The binder in this problem covers a surface of strands and loops that mixes aromatic and other nonpolar side chains with polar groups and charges of both signs. That surface belongs to the target, an RlpA-like protein double-psi beta-barrel domain-containing protein from Zooshikella, and the sequence used here may be one domain of it.

Target sequence: MSGIRQYLSYASLLLLMITINQSYASAWYQQTYKGQASYYHANGTGNCSFSPSPQNLNVVALNNRDYQRSNSCGAFIEVEGPKGKAIVRVVDRCPGCKPGGLDLSKQAFQQVADLRQGRVPVRWRFIPGNVTGNIQVKFTKGTGGRFLALTVLNHKYPVRSVALRNGQGQWFELQRKPYNIFVRRARFGQGPFTLRLTDIRNEVRLTPIHIKRGQHVTTEVQF

The starting design is a 64-residue minibinder that meets the target mainly through three strands.

Starting sequence: MLVDYERYEVDDGFYIYNFILRFDDGIRYYRGQVEAFDDPEAAIRKFLESVGDVTEEEIEDFLN

All the structures and binding outcomes that follow come from computation, and none has been measured. Each step makes one mutation in the parent sequence, meaning the best design so far, and is judged against that parent.

Step 1. What does Tyr30→Thr, in the binder's third strand, do to predicted affinity?

Result: Predicted affinity decreases sharply, and Tyr30 stays. In the parent its ring rests against the target's His41, whereas the threonine variant cannot be placed on the target with confidence. A short, branched side chain probably cannot replace the broad face that tyrosine offers the histidine.

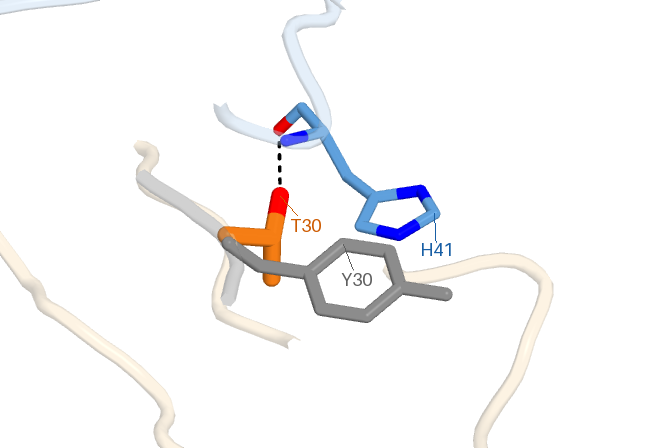
Tyr30→Thr is shown with the old side chain in gray, the new one in orange and the target's His41 in blue. Here and below, any dashes link polar atoms that lie close in one sampled model; the discussion ignores those that don't recur across predictions.

Step 2. How does the charge reversal Arg31→Glu, one position along the same strand, fare?

Result: It is computed to be highly unfavorable and is discarded. Arg31 lies against the target's Tyr40 and Cys94, shares a backbone hydrogen bond with His41 and forms a salt bridge with Asp103. No reliable binding geometry emerges with glutamate, which is shorter and would presumably repel the aspartate that arginine attracts.

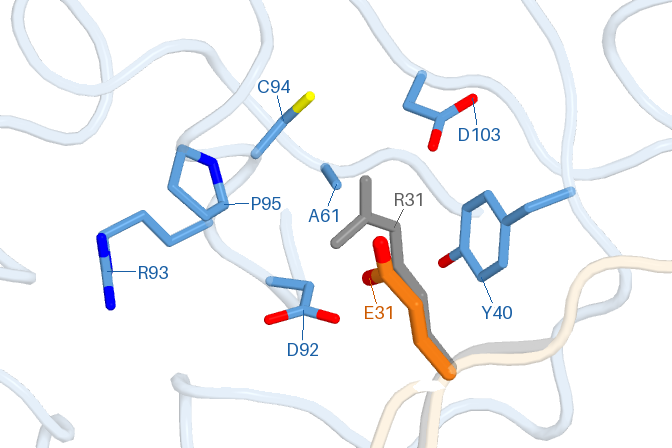
Arg31→Glu is overlaid on the parent's pose, among target residues including Tyr40, Cys94 and Asp103.

Step 3. What follows from Tyr30→Gln, which puts a flexible amide in the third strand?

Result: Predicted binding is much weaker, so the parent sequence stands. The ring that met the target's His41 is gone, and the binder's placement becomes uncertain. Since neither threonine nor the longer glutamine substitutes for tyrosine, aromatic packing seems more important here than the ability to form hydrogen bonds.

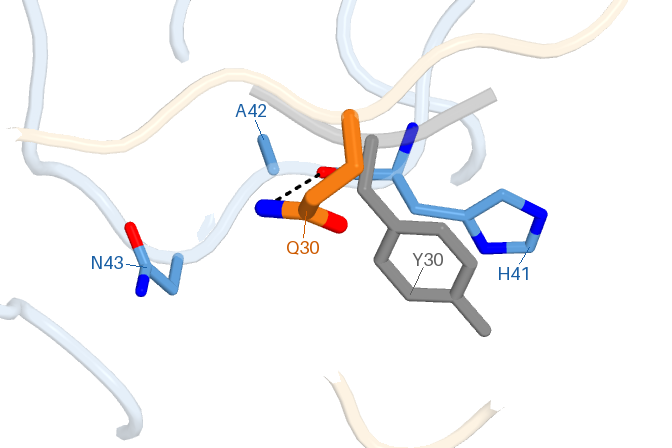
Tyr30→Gln appears beside the target's His41, Ala42 and Asn43.

Step 4. How does the interface respond to Glu35→Ile, farther along the third strand?

Result: The modelled interface deteriorates markedly, and Glu35 is retained. The glutamate only grazes the target's Lys138 and Lys141, and isoleucine makes no lasting contact. Elsewhere, the binder's Val10 gains contact with the target's Tyr179, but the binder's Arg31 loses its backbone hydrogen bond to the target's His41. A negative charge near these lysines may matter more than its light contact suggests.

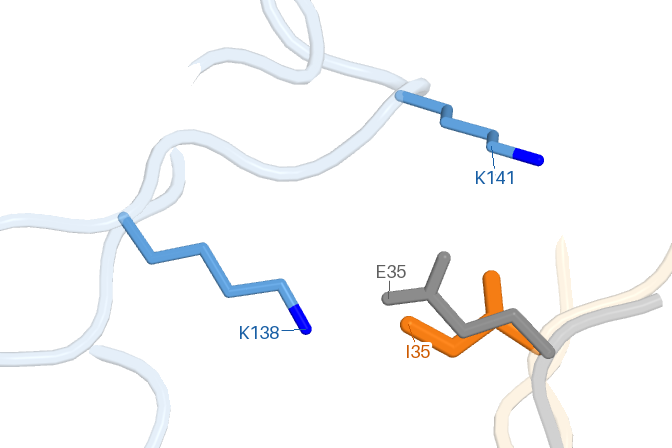
Glu35→Ile is drawn with the target's Lys138 and Lys141.

Step 5. What is the effect of Gln33→Phe, also in the third strand?

Result: There is a large decrease in predicted affinity, and the mutation is dropped. Gln33 fits against a target loop, with a backbone hydrogen bond to Thr45 and further hydrogen bonds to Ser49 and the backbone of Gly46. The phenylalanine variant has no dependable placement. Its side chain cannot form such bonds and may also be too bulky for the site.

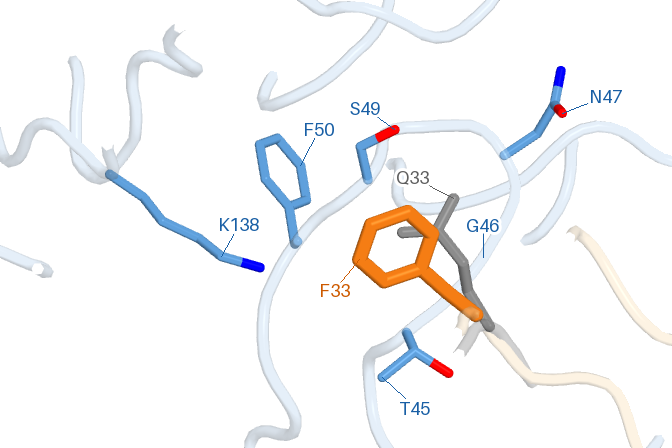
Gln33→Phe is shown with target residues including Thr45, Gly46, Asn47 and Ser49.

Step 6. Val10→Thr exchanges a methyl group for a hydroxyl in the first strand. How does it compare with the parent?

Result: Predicted binding is far weaker, and valine remains. Val10 nestles against the target's Phe147 and Ile181, while the threonine variant yields no trustworthy complex. The two side chains have nearly the same shape, so the likely cost is placing a polar group against a hydrophobic patch.

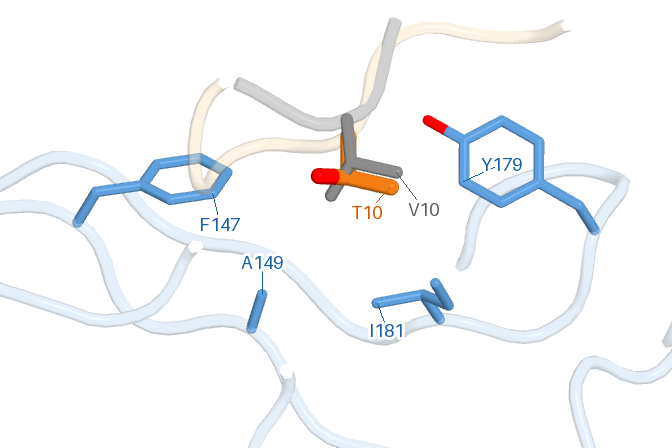
Val10→Thr is laid onto the parent's pose beside the target's Phe147, Ala149, Tyr179 and Ile181.

Step 7. What happens when Glu9→Gln removes a charge from the first strand?

Result: Predicted affinity is essentially unchanged, and the parent sequence is kept. Either side chain merely brushes the target's Tyr179. The binder's Val10 and Phe14 pick up contacts with the target's Tyr179 and Thr140, respectively, without evident benefit. Neighboring side chains in a strand point in opposite directions, which may explain why this position tolerates a change when position 10 does not.

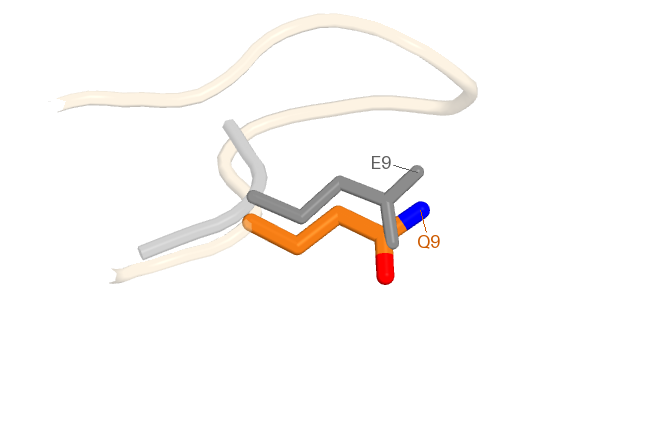
Glu9→Gln is shown with no target residue near enough to draw.

Step 8. How does Arg28→Leu, in the loop just before the third strand, affect the design?

Result: The mutation is computed to be very unfavorable and is not adopted. Arg28 has only marginal contact with the target's His41, yet with leucine the binder can no longer be positioned confidently. The contacts do not explain so large an effect.

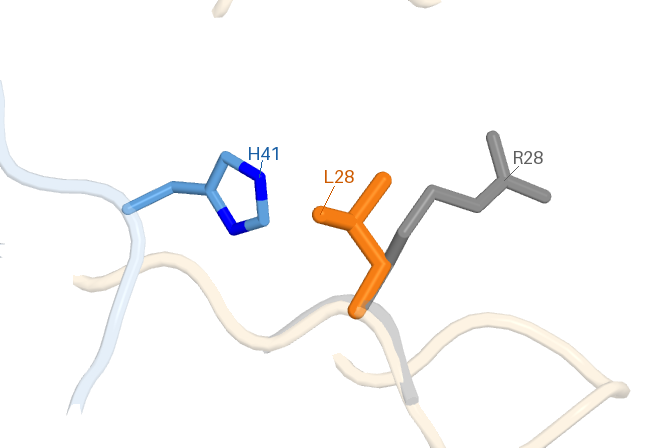
Arg28→Leu is superimposed on the parent's pose near the target's His41.

Step 9. What does Leu2→Glu, near the start of the first strand, do to the prediction?

Result: Predicted affinity increases, and this variant becomes the parent sequence. Neither leucine nor glutamate keeps in contact with the target, although the binder's Val10 now also reaches the target's Tyr179. The benefit may be indirect, perhaps through the way the strand sits, but the contacts do not establish a cause.

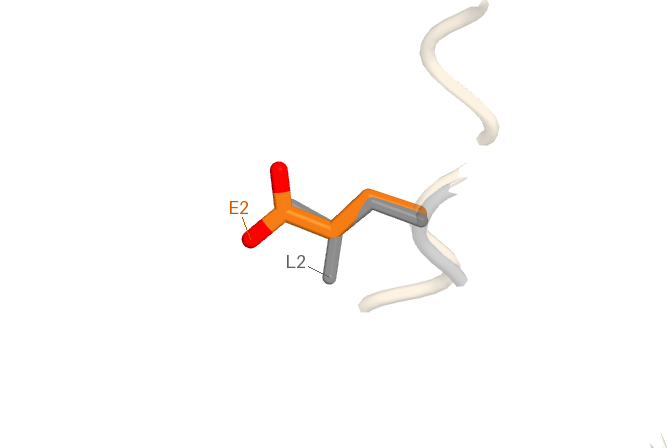
Leu2→Glu is shown with no target residue within drawing range.

Step 10. With Glu2 in place, how does the first-strand mutation Tyr8→Val turn out?

Result: The modelled interface deteriorates greatly, so Tyr8 stays. In the current parent it lies against the target's Tyr179 and hydrogen-bonds to Arg93. Valine keeps the packing but loses the bond. The binder's Glu35 also loses the salt bridge it makes in this parent with the target's Lys138, and new contacts between the binder's Tyr29 and the target's Asp103 do not compensate. Tyrosine's reach and hydroxyl probably both help at position 8.

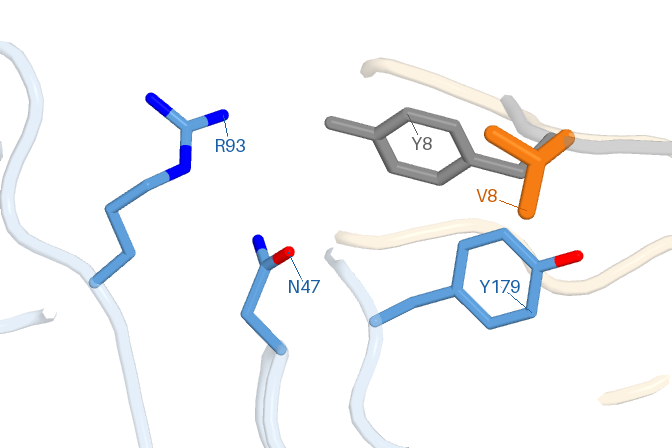
Tyr8→Val appears with the target's Asn47, Arg93 and Tyr179.

Step 11. What comes of Asp4→Thr, earlier in the same strand?

Result: Predicted binding is about as strong as before, and the mutation is not carried forward. Neither residue makes sustained contact with the target, which fits the neutral outcome. A hydrogen bond appears between the binder's Tyr29 and the target's Asp103 but brings no clear advantage.

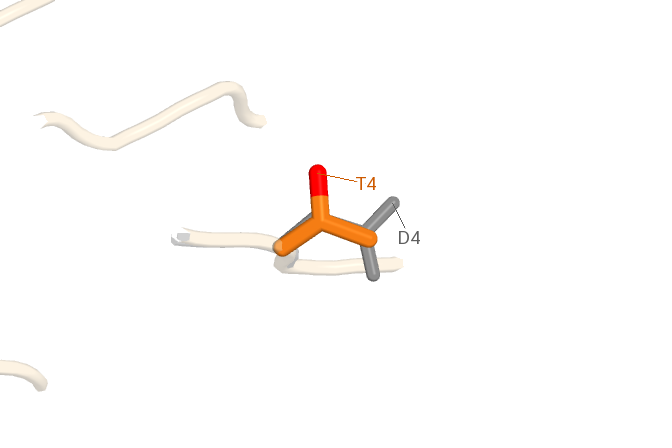
Asp4→Thr is pictured without target residues, since none lies close enough.

Step 12. Asp53→Glu lengthens an acidic side chain in a binder loop. What is the consequence?

Result: Predicted affinity holds level, and the parent sequence is unchanged. The charge is conserved, and neither side chain engages the target steadily. The binder's Tyr29 gains hydrogen bonds to the target's Asp103 and Tyr39 backbone, along with packing against Asp103. Added contacts in a model evidently need not mean a better design.

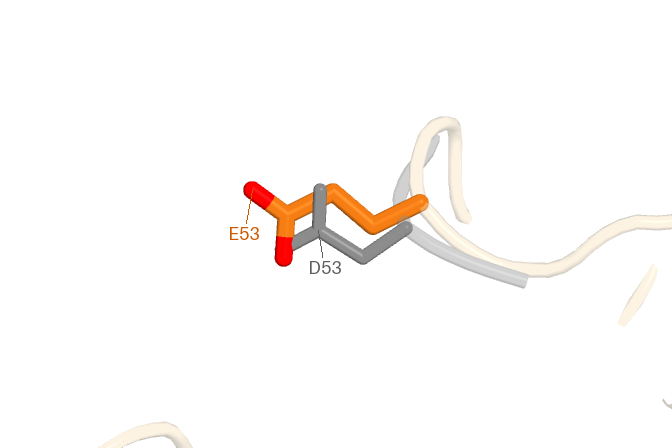
Asp53→Glu is shown with no target residue close enough to include.

Step 13. How does the design respond to Glu35→His in the third strand?

Result: Predicted binding is much weaker, and glutamate is kept. The parent's Glu35 forms a salt bridge with the target's Lys138, while the histidine variant has no well-defined position on the target. Histidine is mostly neutral, so both it and the isoleucine of step 4 remove a negative charge, the likeliest shared cause.

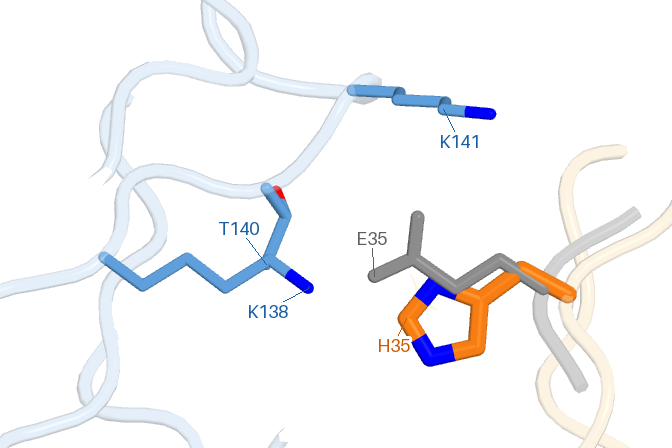
Glu35→His is drawn beside the target's Lys138, Thr140 and Lys141.

Step 14. What happens when Val10→Phe puts a larger hydrophobic group on the first strand?

Result: Predicted affinity decreases steeply, and Val10 remains. Valine touches the target's Phe147, Tyr179 and Ile181. Phenylalanine keeps Phe147 and reaches Thr140 but gives up Tyr179 and Ile181, and the salt bridge from the binder's Glu35 to the target's Lys138 disappears. Together with step 6, this suggests that the site needs a side chain that is both nonpolar and compact.

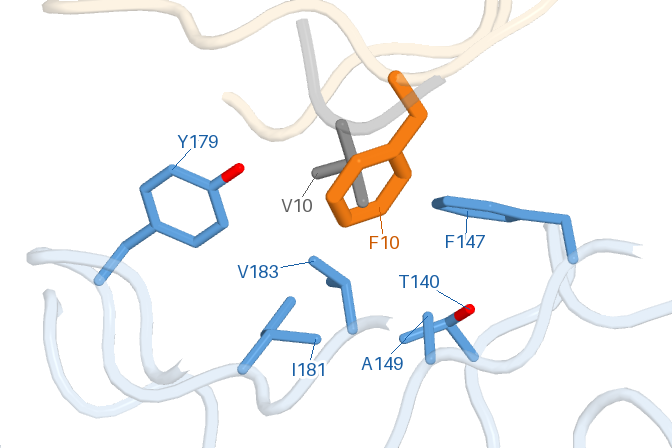
Val10→Phe is shown among target residues including Thr140, Phe147, Tyr179 and Ile181.

Step 15. Where does Tyr8→Ile, in the first strand, leave the design?

Result: It is computed to be strongly unfavorable and is set aside. Tyrosine's hydrogen bond to the target's Arg93 and its contact with Tyr179 give way to a complex too uncertain to interpret. Like valine, isoleucine suits a strand but has no ring or hydroxyl, so hydrophobicity alone appears insufficient here.

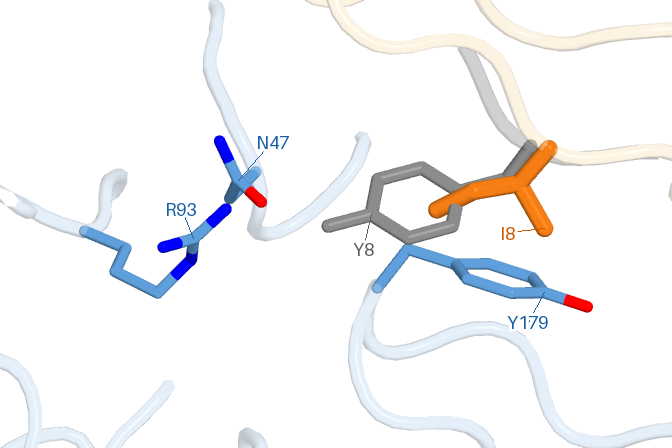
Tyr8→Ile is pictured with the target's Asn47, Arg93 and Tyr179.

Step 16. What does Gln33→Lys do by adding a positive charge to the third strand?

Result: The modelled interface deteriorates severely, and Gln33 stays. Glutamine hydrogen-bonds with the target's Thr45, Gly46 and Ser49, whereas the lysine variant cannot be placed reliably. An amide both donates and accepts hydrogen bonds, which neither lysine's side chain nor phenylalanine's can match. That may be why this loop favors glutamine.

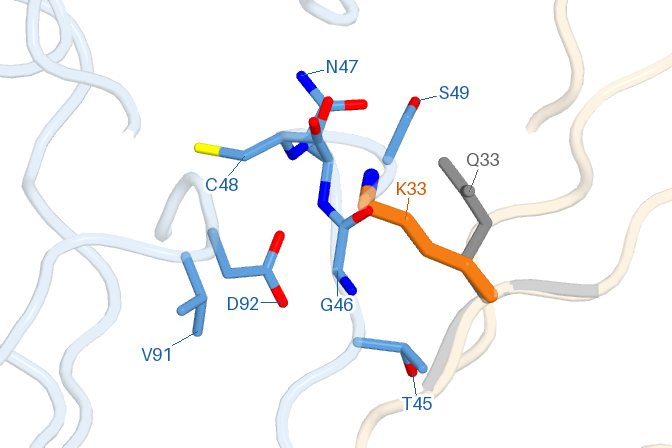
Gln33→Lys is overlaid on the parent's pose, with target residues including Thr45, Gly46, Ser49 and Asp92.

Step 17. How does Tyr29→Lys, at the start of the third strand, compare with its parent?

Result: The modelled interface improves, and Lys29 joins Glu2 in the parent sequence. Lysine preserves tyrosine's contact with the target's Tyr40 and its backbone hydrogen bond with His41, and it adds a salt bridge to Asp103. Its long hydrocarbon stem apparently supplies enough packing while its charged tip pairs with the aspartate.

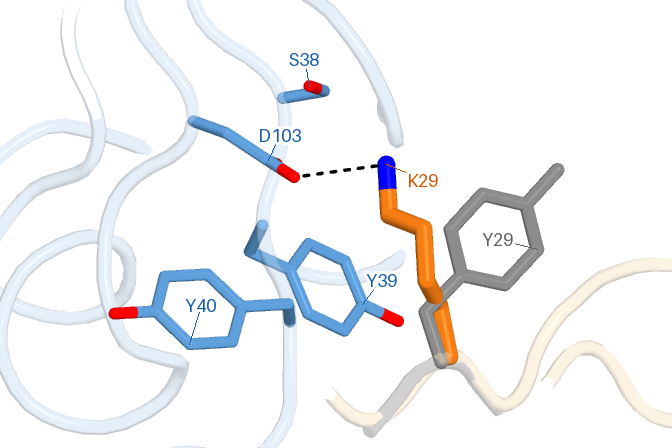
Tyr29→Lys appears with the target's Ser38, Tyr39, Tyr40 and Asp103.

Step 18. What is the effect of Lys29→Glu at that same position?

Result: Predicted binding is far weaker, and lysine is retained. Glutamate still lies against the target's Tyr40 and keeps the backbone bond with His41, but it now sets a negative charge beside Asp103. With the other contacts preserved, the switch from attraction to repulsion is the most plausible explanation.

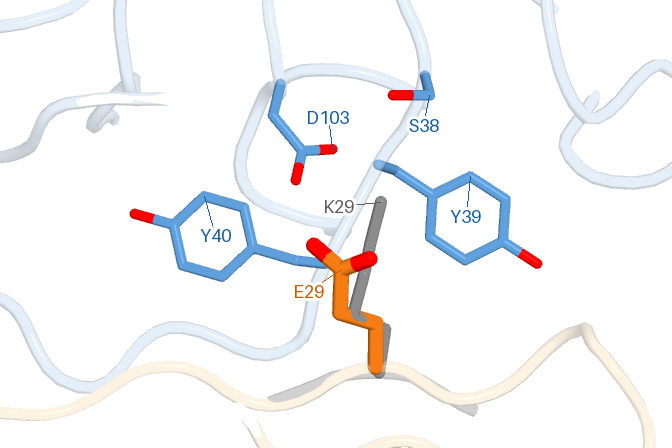
Lys29→Glu is drawn with the target's Ser38, Tyr39, Tyr40 and Asp103.

The best design overall is the one from step 17, which carries Leu2→Glu and Tyr29→Lys. Its predicted binding is much stronger than that of the starting design, and its interface is modelled with confidence.

Final sequence: MEVDYERYEVDDGFYIYNFILRFDDGIRKYRGQVEAFDDPEAAIRKFLESVGDVTEEEIEDFLN

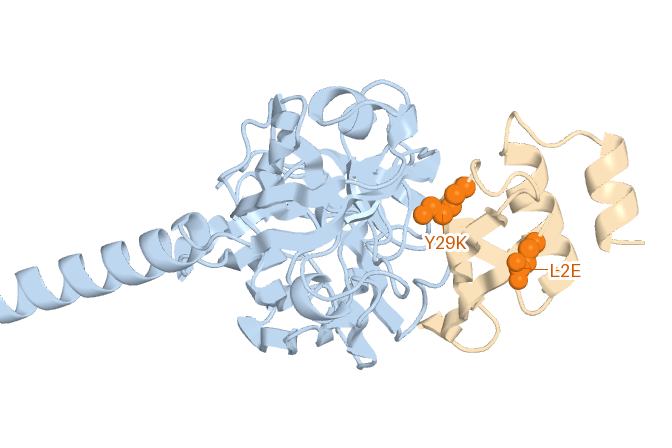
The whole final complex shows the target in pale blue and the binder in pale orange, with the changed side chains Glu2 and Lys29 as orange spheres.

For this target, the predictions favor a binder strand that pairs its backbone with the target's His41 and presents long, positive side chains to Tyr40 and Asp103, as the binder's Lys29 and Arg31 do. On that strand they also favor an aromatic ring at position 30 against the target's His41, glutamine at 33 for the target loop from Thr45 to Ser49, and a negative charge at 35 near the target's Lys138.

On the first strand, the predictions favor tyrosine at position 8 against the target's Tyr179 and a compact, nonpolar valine at 10 against the target's Phe147, Tyr179 and Ile181. They also prefer the binder's Glu2 and Arg28 to leucine, for reasons the contacts leave open. The binder's Glu6 and Asp11 form salt bridges with the target's Arg93 and Arg185, respectively, and the binder's Phe14, Ile16 and Asn18 add further contacts, but none of these positions is tested. Nor is the binder's Lys46, which sits near the like-charged Lys141 of the target.

The changes to avoid, according to the predictions, are acidic residues at binder positions 29 and 31, loss of the rings at 8 and 30, a polar or bulky group at 10, replacement of the amide at 33, and removal of the charge at 35. The mild substitutions tried at positions 4, 9 and 53, which have little or no contact with the target, leave predicted affinity about where it is.